# Nanobody substitutions against a DUF1033 family protein

The target was a DUF1033 family protein from Sporosarcina.

Target sequence: MYEVIYMKADYEPWWMFEGWEEMVRLRQSFEELEEAIAFANSIMDEMRGCFSKEKTRKEAFTAFWNPGESTYCDGCDDDMQLYHGVFMLHDKKPFCFVKEK

Starting nanobody (VHH), numbered sequentially rather than by an antibody scheme: QWQLVESGGGLVQAGGSLRLSCTASGFTRRIKIMGWYRQTAGNEREWVAWIRYGRDANYADSVKGRFTISRDNAKNTVYLQMNSLKPEDTAVYYCAAKWYPPSDGEEIEYWGQGTPVTVSS

A model of the two together, with the target as the first chain:
Amino acid sequence: MYEVIYMKADYEPWWMFEGWEEMVRLRQSFEELEEAIAFANSIMDEMRGCFSKEKTRKEAFTAFWNPGESTYCDGCDDDMQLYHGVFMLHDKKPFCFVKEK
Amino acid sequence: QWQLVESGGGLVQAGGSLRLSCTASGFTRRIKIMGWYRQTAGNEREWVAWIRYGRDANYADSVKGRFTISRDNAKNTVYLQMNSLKPEDTAVYYCAAKWYPPSDGEEIEYWGQGTPVTVSS
Repeated sequence: MYEVIYMKADYEPWWMFEGWEEMVRLRQSFEELEEAIAFANSIMDEMRGCFSKEKTRKEAFTAFWNPGESTYCDGCDDDMQLYHGVFMLHDKKPFCFVKEK
Repeated sequence: QWQLVESGGGLVQAGGSLRLSCTASGFTRRIKIMGWYRQTAGNEREWVAWIRYGRDANYADSVKGRFTISRDNAKNTVYLQMNSLKPEDTAVYYCAAKWYPPSDGEEIEYWGQGTPVTVSS
């Protein structure tokens, strides 16, 4: 079972801090790897049209963001940069499908 | 100017415990993420644990259940409690701070000098 995840949070997806599941905006399941990769790539192409910054880590996680898109963090007493994260799970674990640049 | 100072390393028998600490100074804003990496001779640094300002944490699989990271935000200090130590945990342990300037959303990494930990069998 492959899942494509899109999440929006004030941290990049590769940190996977406890509770990250609550930040998920889209979670789509696939039986076939090739379909999951195609869907993940279509989301990433859409993100490249909307966001100016992009970074990939651990060959599995990609973050997209525009500098200045932020939210206020009461616990931090500061504005926090927002990140749009895309990654894939295979059997509930991060799956390496992206080369790091 | 900024500084990260580690302490608590040393020699311990397998099955034993150590507590590492790292105090950050000279930073003008809160440090979003602090954590620990480790390195053995001839290898790349590997992450061990990191903790967010809000106390959410994550751990490498190899240390889950044995190591606990915590932080005291008032003291700008992060701790790593290492229990059930194995010879494979022998490494130089580095404190790290991930600071995010408001300019472009890219992290800046700051490192301590490292504290050696040796676990004998």

Binding was never measured, and every structure and outcome described here is a computed prediction.

## CDR2 and CDR3 around the target's Asp10 to Phe17

The first step was N58W, in CDR2. The binder's Asn58 formed a hydrogen bond to the backbone of the target's Trp15 and rested against Met16. Relative to the parent, meaning the best design so far, N58W weakened the predicted association with the target and was dropped. The variant could not be placed reliably, so its contacts were unknown. A bulky indole probably could not reproduce the small amide's close approach to the target backbone.

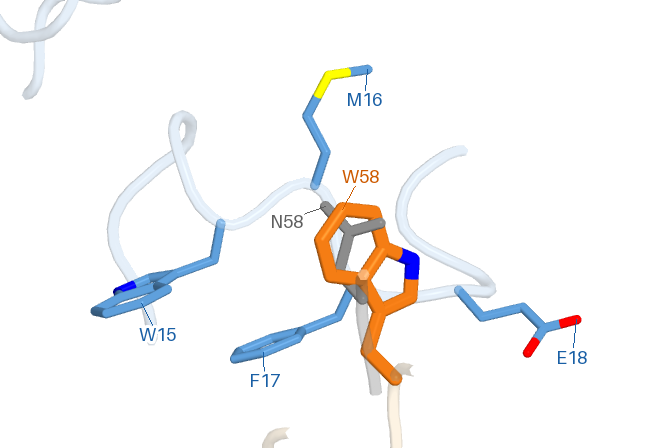
N58W is shown with the old side chain in gray, the new one in orange, and the target's Trp15, Met16, Phe17 and Glu18 in blue. The close-ups each come from a single predicted structure, whose polar contacts are dashed; some don't hold up in repeat predictions, and the text doesn't count them.

Step 2 was Y100R, in CDR3, where the binder's Tyr100 both lay against the target's Glu12 and hydrogen-bonded to it. Taken alone, the Y100R variant was expected to bind less tightly than the parent, and tyrosine stayed. No dependable structure emerged. Arginine can pair with glutamate in principle, but any such attraction apparently failed to make up for the lost aromatic ring and hydroxyl.

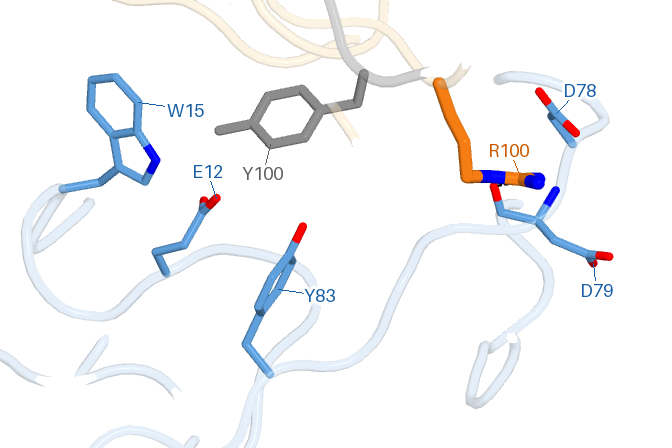
Y100R is shown with the target's Glu12, Trp15, Asp78, Asp79 and Tyr83.

Step 3, Y100E, replaced the same tyrosine beside the target's Glu12 with an acid. For this binder, Y100E was predicted to hinder binding, and it was discarded. Its position on the target was uncertain. Repulsion from Glu12 may have contributed, but since both charges had fared poorly, loss of the tyrosine was the simpler explanation.

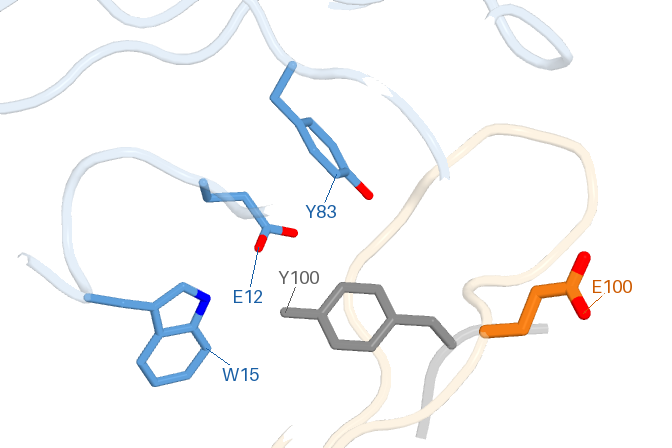
Y100E appears beside the target's Glu12, Trp15 and Tyr83.

Step 4 returned to CDR2 with R52W. The binder's Arg52 made a salt bridge with the target's Asp10 and leaned on Tyr11 and Phe17. The bottom line on R52W was poorer predicted binding, so the parent stood. The new contacts could not be trusted. Tryptophan might seem suited to aromatic neighbours, but it gave up the charge pairing, and its rigid double ring may have been too large for the space.

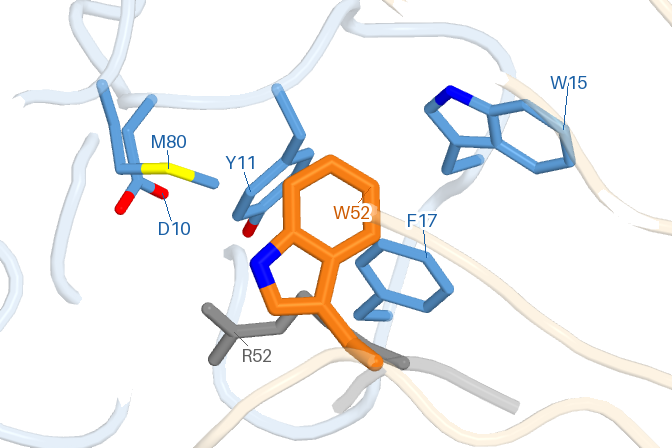
R52W is drawn among the target's Asp10, Tyr11, Trp15, Phe17 and Met80.

## CDR3 and CDR1 against the target's aromatic residues

Step 5 was G105N. The binder's Gly105, in CDR3, used its backbone to hydrogen-bond with the target's Tyr83. Compared with the parent, G105N weakened the modelled association and was not kept. The complex was too uncertain to interpret. Glycine adopts backbone angles that are awkward for most residues and takes up very little room, and either property could have supported that bond.

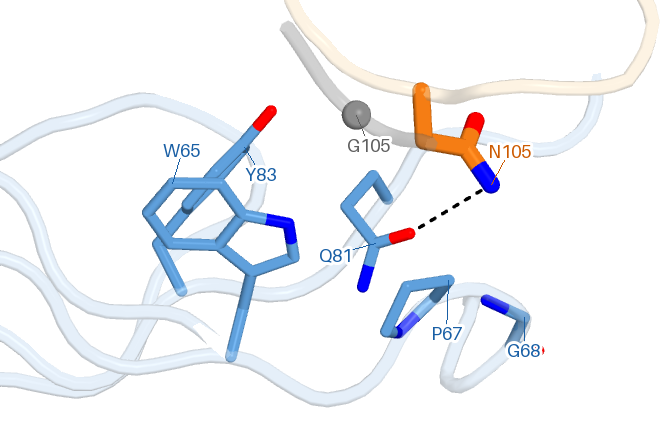
G105N is shown with the target's Trp65, Pro67, Gly68, Gln81 and Tyr83.

In step 6, G105I put a branched hydrocarbon at this same backbone contact with the target's Tyr83. On its own, the G105I variant was predicted to hold the target less tightly than the parent, and it was set aside. Again there was no reliable binding geometry. With polar and nonpolar replacements behaving alike, size or loop shape seemed more important than polarity.

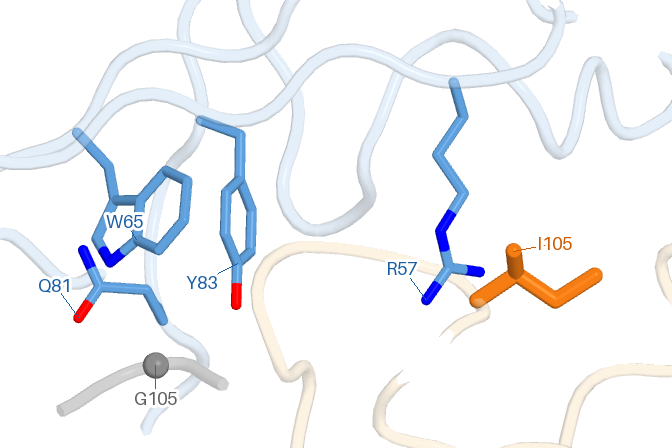
G105I is overlaid on the parent's pose, with the target's Arg57, Trp65, Gln81 and Tyr83.

Step 7, G105A, added only a methyl group to the glycine that bonded to the target's Tyr83. For this binder, G105A hindered computed binding, and glycine remained. Its contacts could not be assigned. That even alanine carried a penalty suggested a need for glycine's backbone freedom, or a fit too close for any side chain.

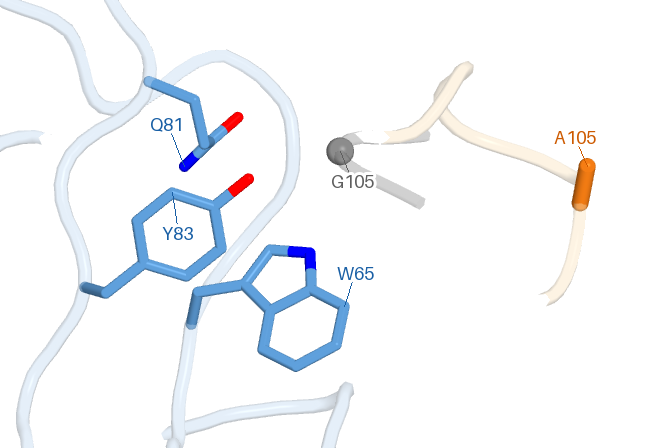
G105A is superimposed on the parent's pose, beside the target's Trp65, Gln81 and Tyr83.

Step 8 moved to CDR1 with I33L. The binder's Ile33 sat against the target's Trp15 and Phe17. The verdict on I33L was that predicted binding was essentially unaffected, and the parent was retained. Although the variant's placement was uncertain, leucine matches isoleucine in size and hydrophobic character, so it could plausibly have covered the same rings.

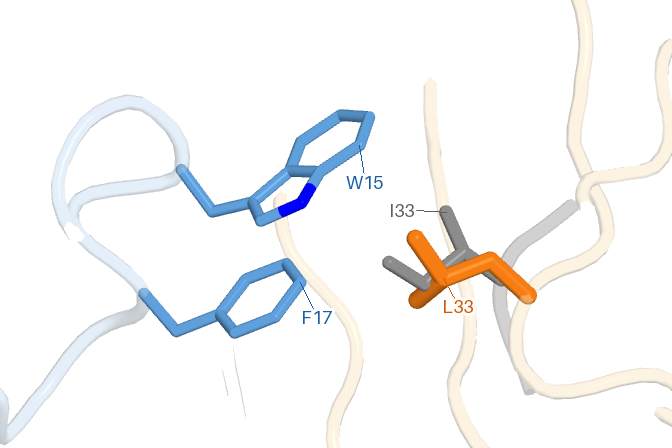
I33L appears next to the target's Trp15 and Phe17.

Step 9 was Y100K, which exchanged the binder's ring and hydroxyl at the target's Glu12 for a flexible chain ending in an amine. Relative to the parent, Y100K weakened the predicted association and was rejected. It yielded no trustworthy contacts. Lysine, arginine and glutamate had now all fallen short, suggesting that this position depended on tyrosine's combination of flat surface and hydrogen bonding.

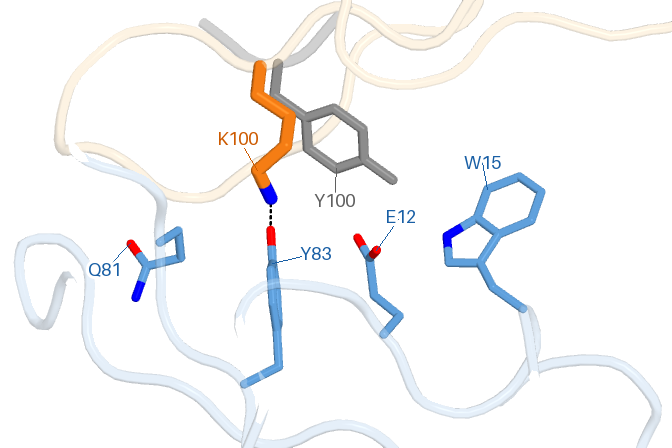
Y100K is drawn with the target's Glu12, Trp15, Gln81 and Tyr83.

Step 10, G105V, placed valine where the binder's glycine backbone met the target's Tyr83. Taken alone, the G105V variant was expected to bind less tightly, so the starting design remained the parent. The modelled arrangement was again unreliable. Valine branches next to the backbone and restricts its angles, which fitted the idea that this loop needed glycine's flexibility or small size.

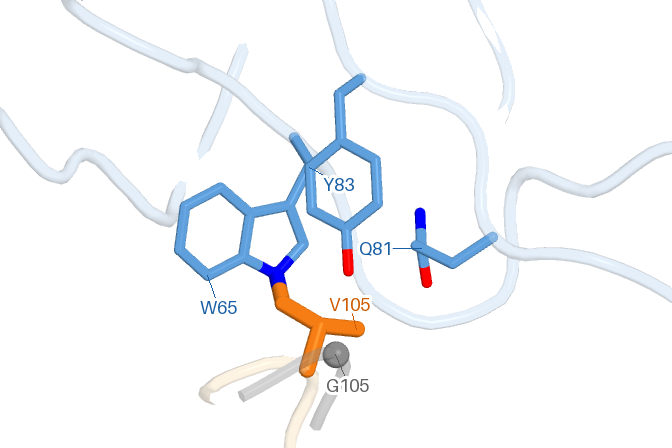
G105V is shown near the target's Trp65, Gln81 and Tyr83.

## CDR2 around the target's Phe17

Step 11 was R52H, at the binder arginine that paired with the target's Asp10 and lay against Tyr11 and Phe17. For this binder, R52H was predicted to help binding greatly, and the variant became the parent. His52 kept both aromatic contacts and replaced the salt bridge with a hydrogen bond to Asp10, while the binder's Asp56 lost contact with the target's Phe17. A compact polar ring probably fitted this spot better than either long arginine or bulky tryptophan, satisfying the acid without crowding its aromatic neighbours.

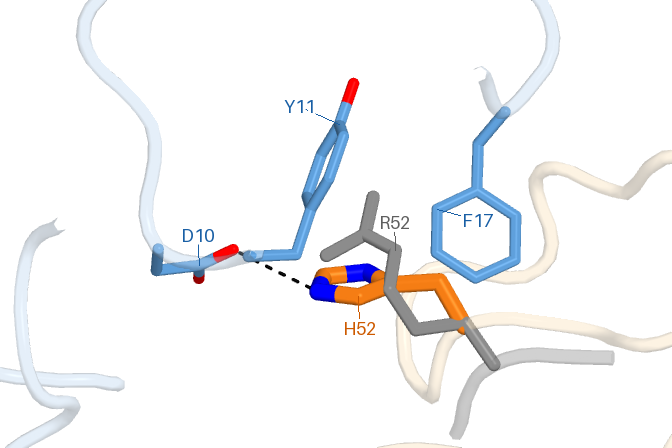
R52H is shown among the target's Asp10, Tyr11 and Phe17.

Step 12 added W50I to the new parent. The binder's Trp50 had rested on the target's Trp15 and Phe17. The bottom line on W50I was improved predicted binding, and it was carried forward with R52H. Ile50 touched the same rings. Elsewhere, the binder's Glu107 gained contact with the target's Trp15, and the binder's Asp56 lost contact with the target's Glu18. The smaller hydrophobic side chain may have let the surfaces settle together more comfortably.

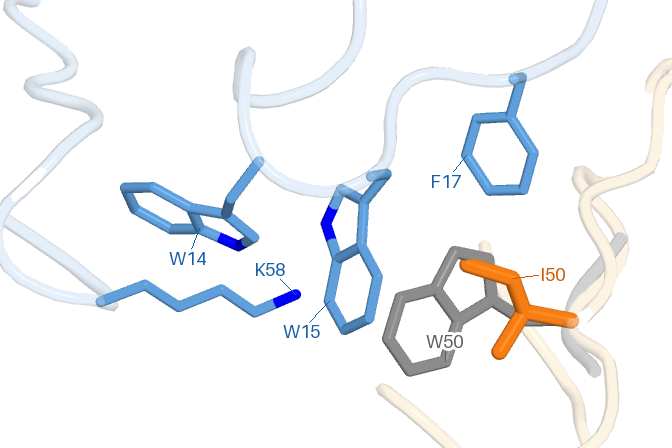
W50I appears with the target's Trp14, Trp15, Phe17 and Lys58.

Step 13 was A57V. The binder's Ala57 shared a backbone-to-backbone hydrogen bond with the target's Glu18. Relative to the parent, A57V strengthened the modelled association, and it too was kept. Val57 made the same bond, which valine's preference for an extended backbone may have steadied.

The contacts that changed lay elsewhere. The binder's Arg30 left the target's Cys76 and gained a salt bridge with Asp78, a hydrogen bond to the backbone of Asp79 and contact with Met80. The binder's Arg29 lost its own salt bridge with Asp78, and its Asn58 stopped resting on the target's Met16. How valine would cause those shifts was unclear.

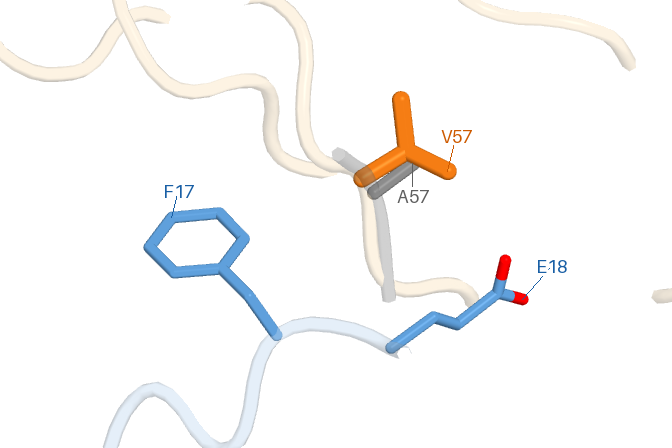
A57V is drawn beside the target's Phe17 and Glu18.

## CDR1 and CDR2 near the target's acidic residues

Step 14 was K32R, in CDR1. The binder's Lys32 hydrogen-bonded to the backbone of the target's Asp10 and lay along Met80. By itself, the K32R variant was predicted to bind less tightly than the parent, so lysine stayed.

Arg32 kept the Met80 contact, reached the target's Tyr83 and formed a salt bridge with Glu12, but gave up the backbone bond. The binder's His52 switched from the side chain of Asp10 to its backbone, and the binder's Asp56 came close to that like-charged residue. The binder also lost a hydrogen bond from Tyr100 to the target's Trp15 and a salt bridge from Glu106 to the target's Lys53. These disturbances probably outweighed the new charge pair.

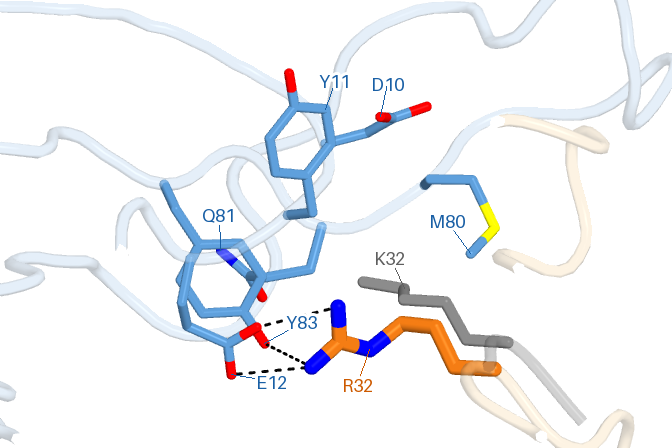
K32R is shown with the target's Asp10, Tyr11, Glu12, Met80, Gln81 and Tyr83.

Step 15, Y59R, changed a CDR2 tyrosine that only grazed the target's Glu18. For this binder, Y59R was computed to be roughly binding-neutral, and it was not adopted. Arg59 did form a salt bridge with Glu18. Such pairs often add little at the edge of an interface, where water competes for both charges, and that may have been the case here.

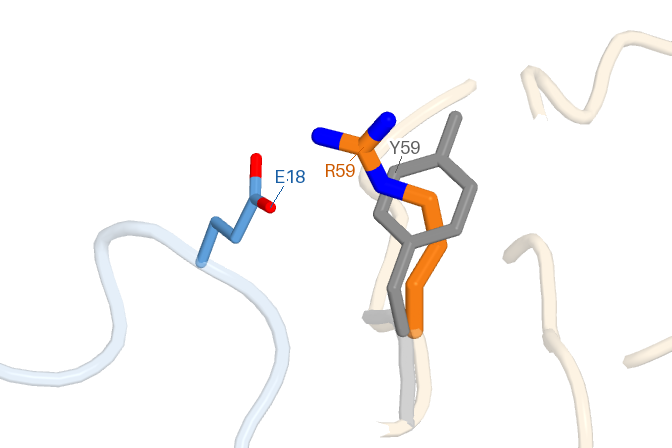
Y59R appears alongside the target's Glu18.

Step 16 was D56M, also in CDR2. In the current parent, the binder's Asp56 lay against the target's Phe17. The net result of D56M was little change in predicted binding, and the parent stood. Met56 touched the target's Tyr11 as well as Phe17, and the binder's Asn58 again rested on the target's Met16. The extra hydrophobic contact may have been offset by the cost of ordering a flexible side chain.

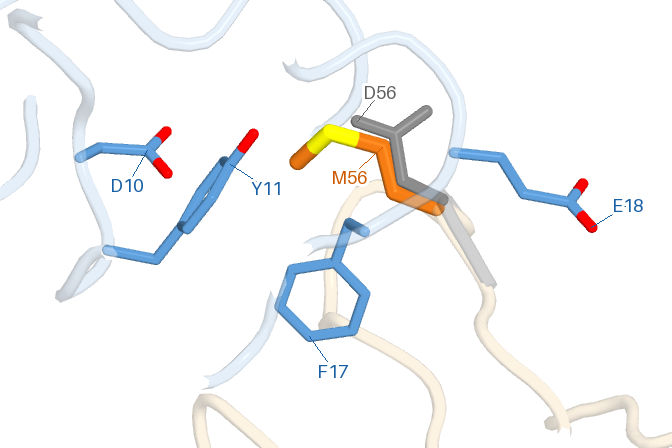
D56M is drawn with the target's Asp10, Tyr11, Phe17 and Glu18.

## CDR3 beside the target's Trp65 and Tyr83

Step 17 applied G105I to the parent carrying W50I/R52H/A57V, in which the backbone of Gly105 still bonded to the target's Tyr83. Relative to that parent, G105I greatly weakened the predicted association and was dropped. Ile105 pressed against the target's Lys53 and Trp65, but the Tyr83 bond was gone. The binder's Lys32 and His52 also lost their hydrogen bonds to the target's Asp10, and its Arg30 lost contact with the target's Met80. Making room for a side chain here seemed to shift the binder enough to disturb the other loops, consistent with the earlier replacements of this glycine.

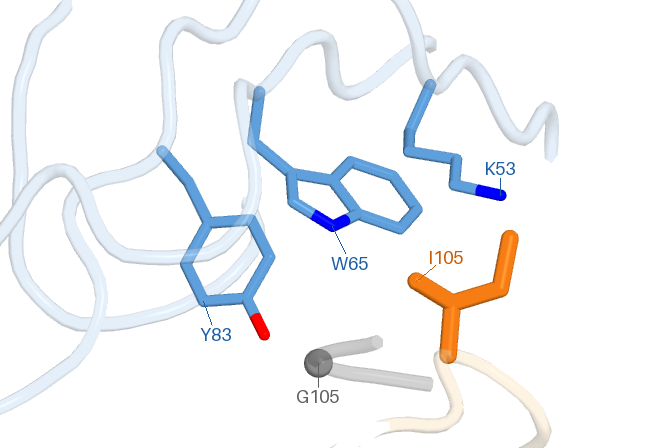
G105I is shown beside the target's Lys53, Trp65 and Tyr83.

## The whole interface

The best design of the series carried W50I/R52H/A57V. It was predicted to bind far better than the starting nanobody, and its interface was modelled with confidence.

Final sequence: QWQLVESGGGLVQAGGSLRLSCTASGFTRRIKIMGWYRQTAGNEREWVAIIHYGRDVNYADSVKGRFTISRDNAKNTVYLQMNSLKPEDTAVYYCAAKWYPPSDGEEIEYWGQGTPVTVSS

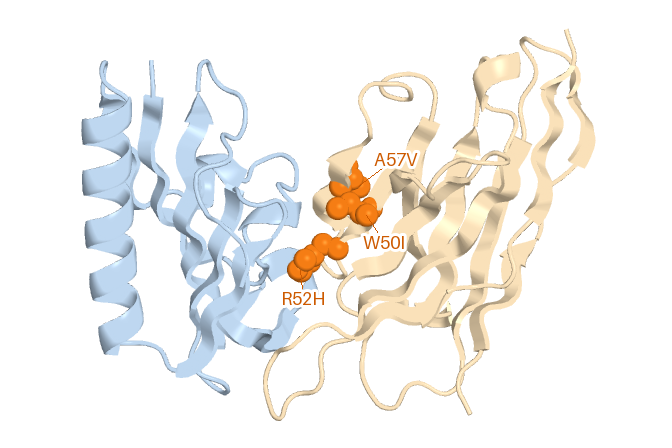
The final complex is shown with the target in pale blue, the binder in pale orange, and the side chains changed by W50I/R52H/A57V as orange spheres.

The predictions favored a binder that covered the target's Trp15 and Phe17 with medium-sized hydrophobic side chains: isoleucine at binder position 50, and isoleucine or leucine at 33. At 52 they strongly preferred histidine, a small ring able to hydrogen-bond with the target's Asp10 while touching Tyr11 and Phe17. Along the target backbone, they favored the binder's Lys32, Val57 and Asn58.

In CDR3, they favored tyrosine at 100, against the target's Glu12, and glycine at 105, beside the target's Tyr83. Salt bridges completed the modelled interface, joining the binder's Arg30 to the target's Asp78, its Glu106 to the target's Lys53 and Lys55, and its Glu107 to the target's Arg57, although those binder positions were never varied.

The predictions argued against tryptophan at binder position 52 or 58, arginine at 32, a charged residue at 100 and every side chain tried at 105. An added salt bridge at 59 or more hydrophobic contact at 56 brought no clear gain. Overall, they favored side chains that fitted around the target's aromatic residues while preserving the backbone hydrogen bonds across the interface.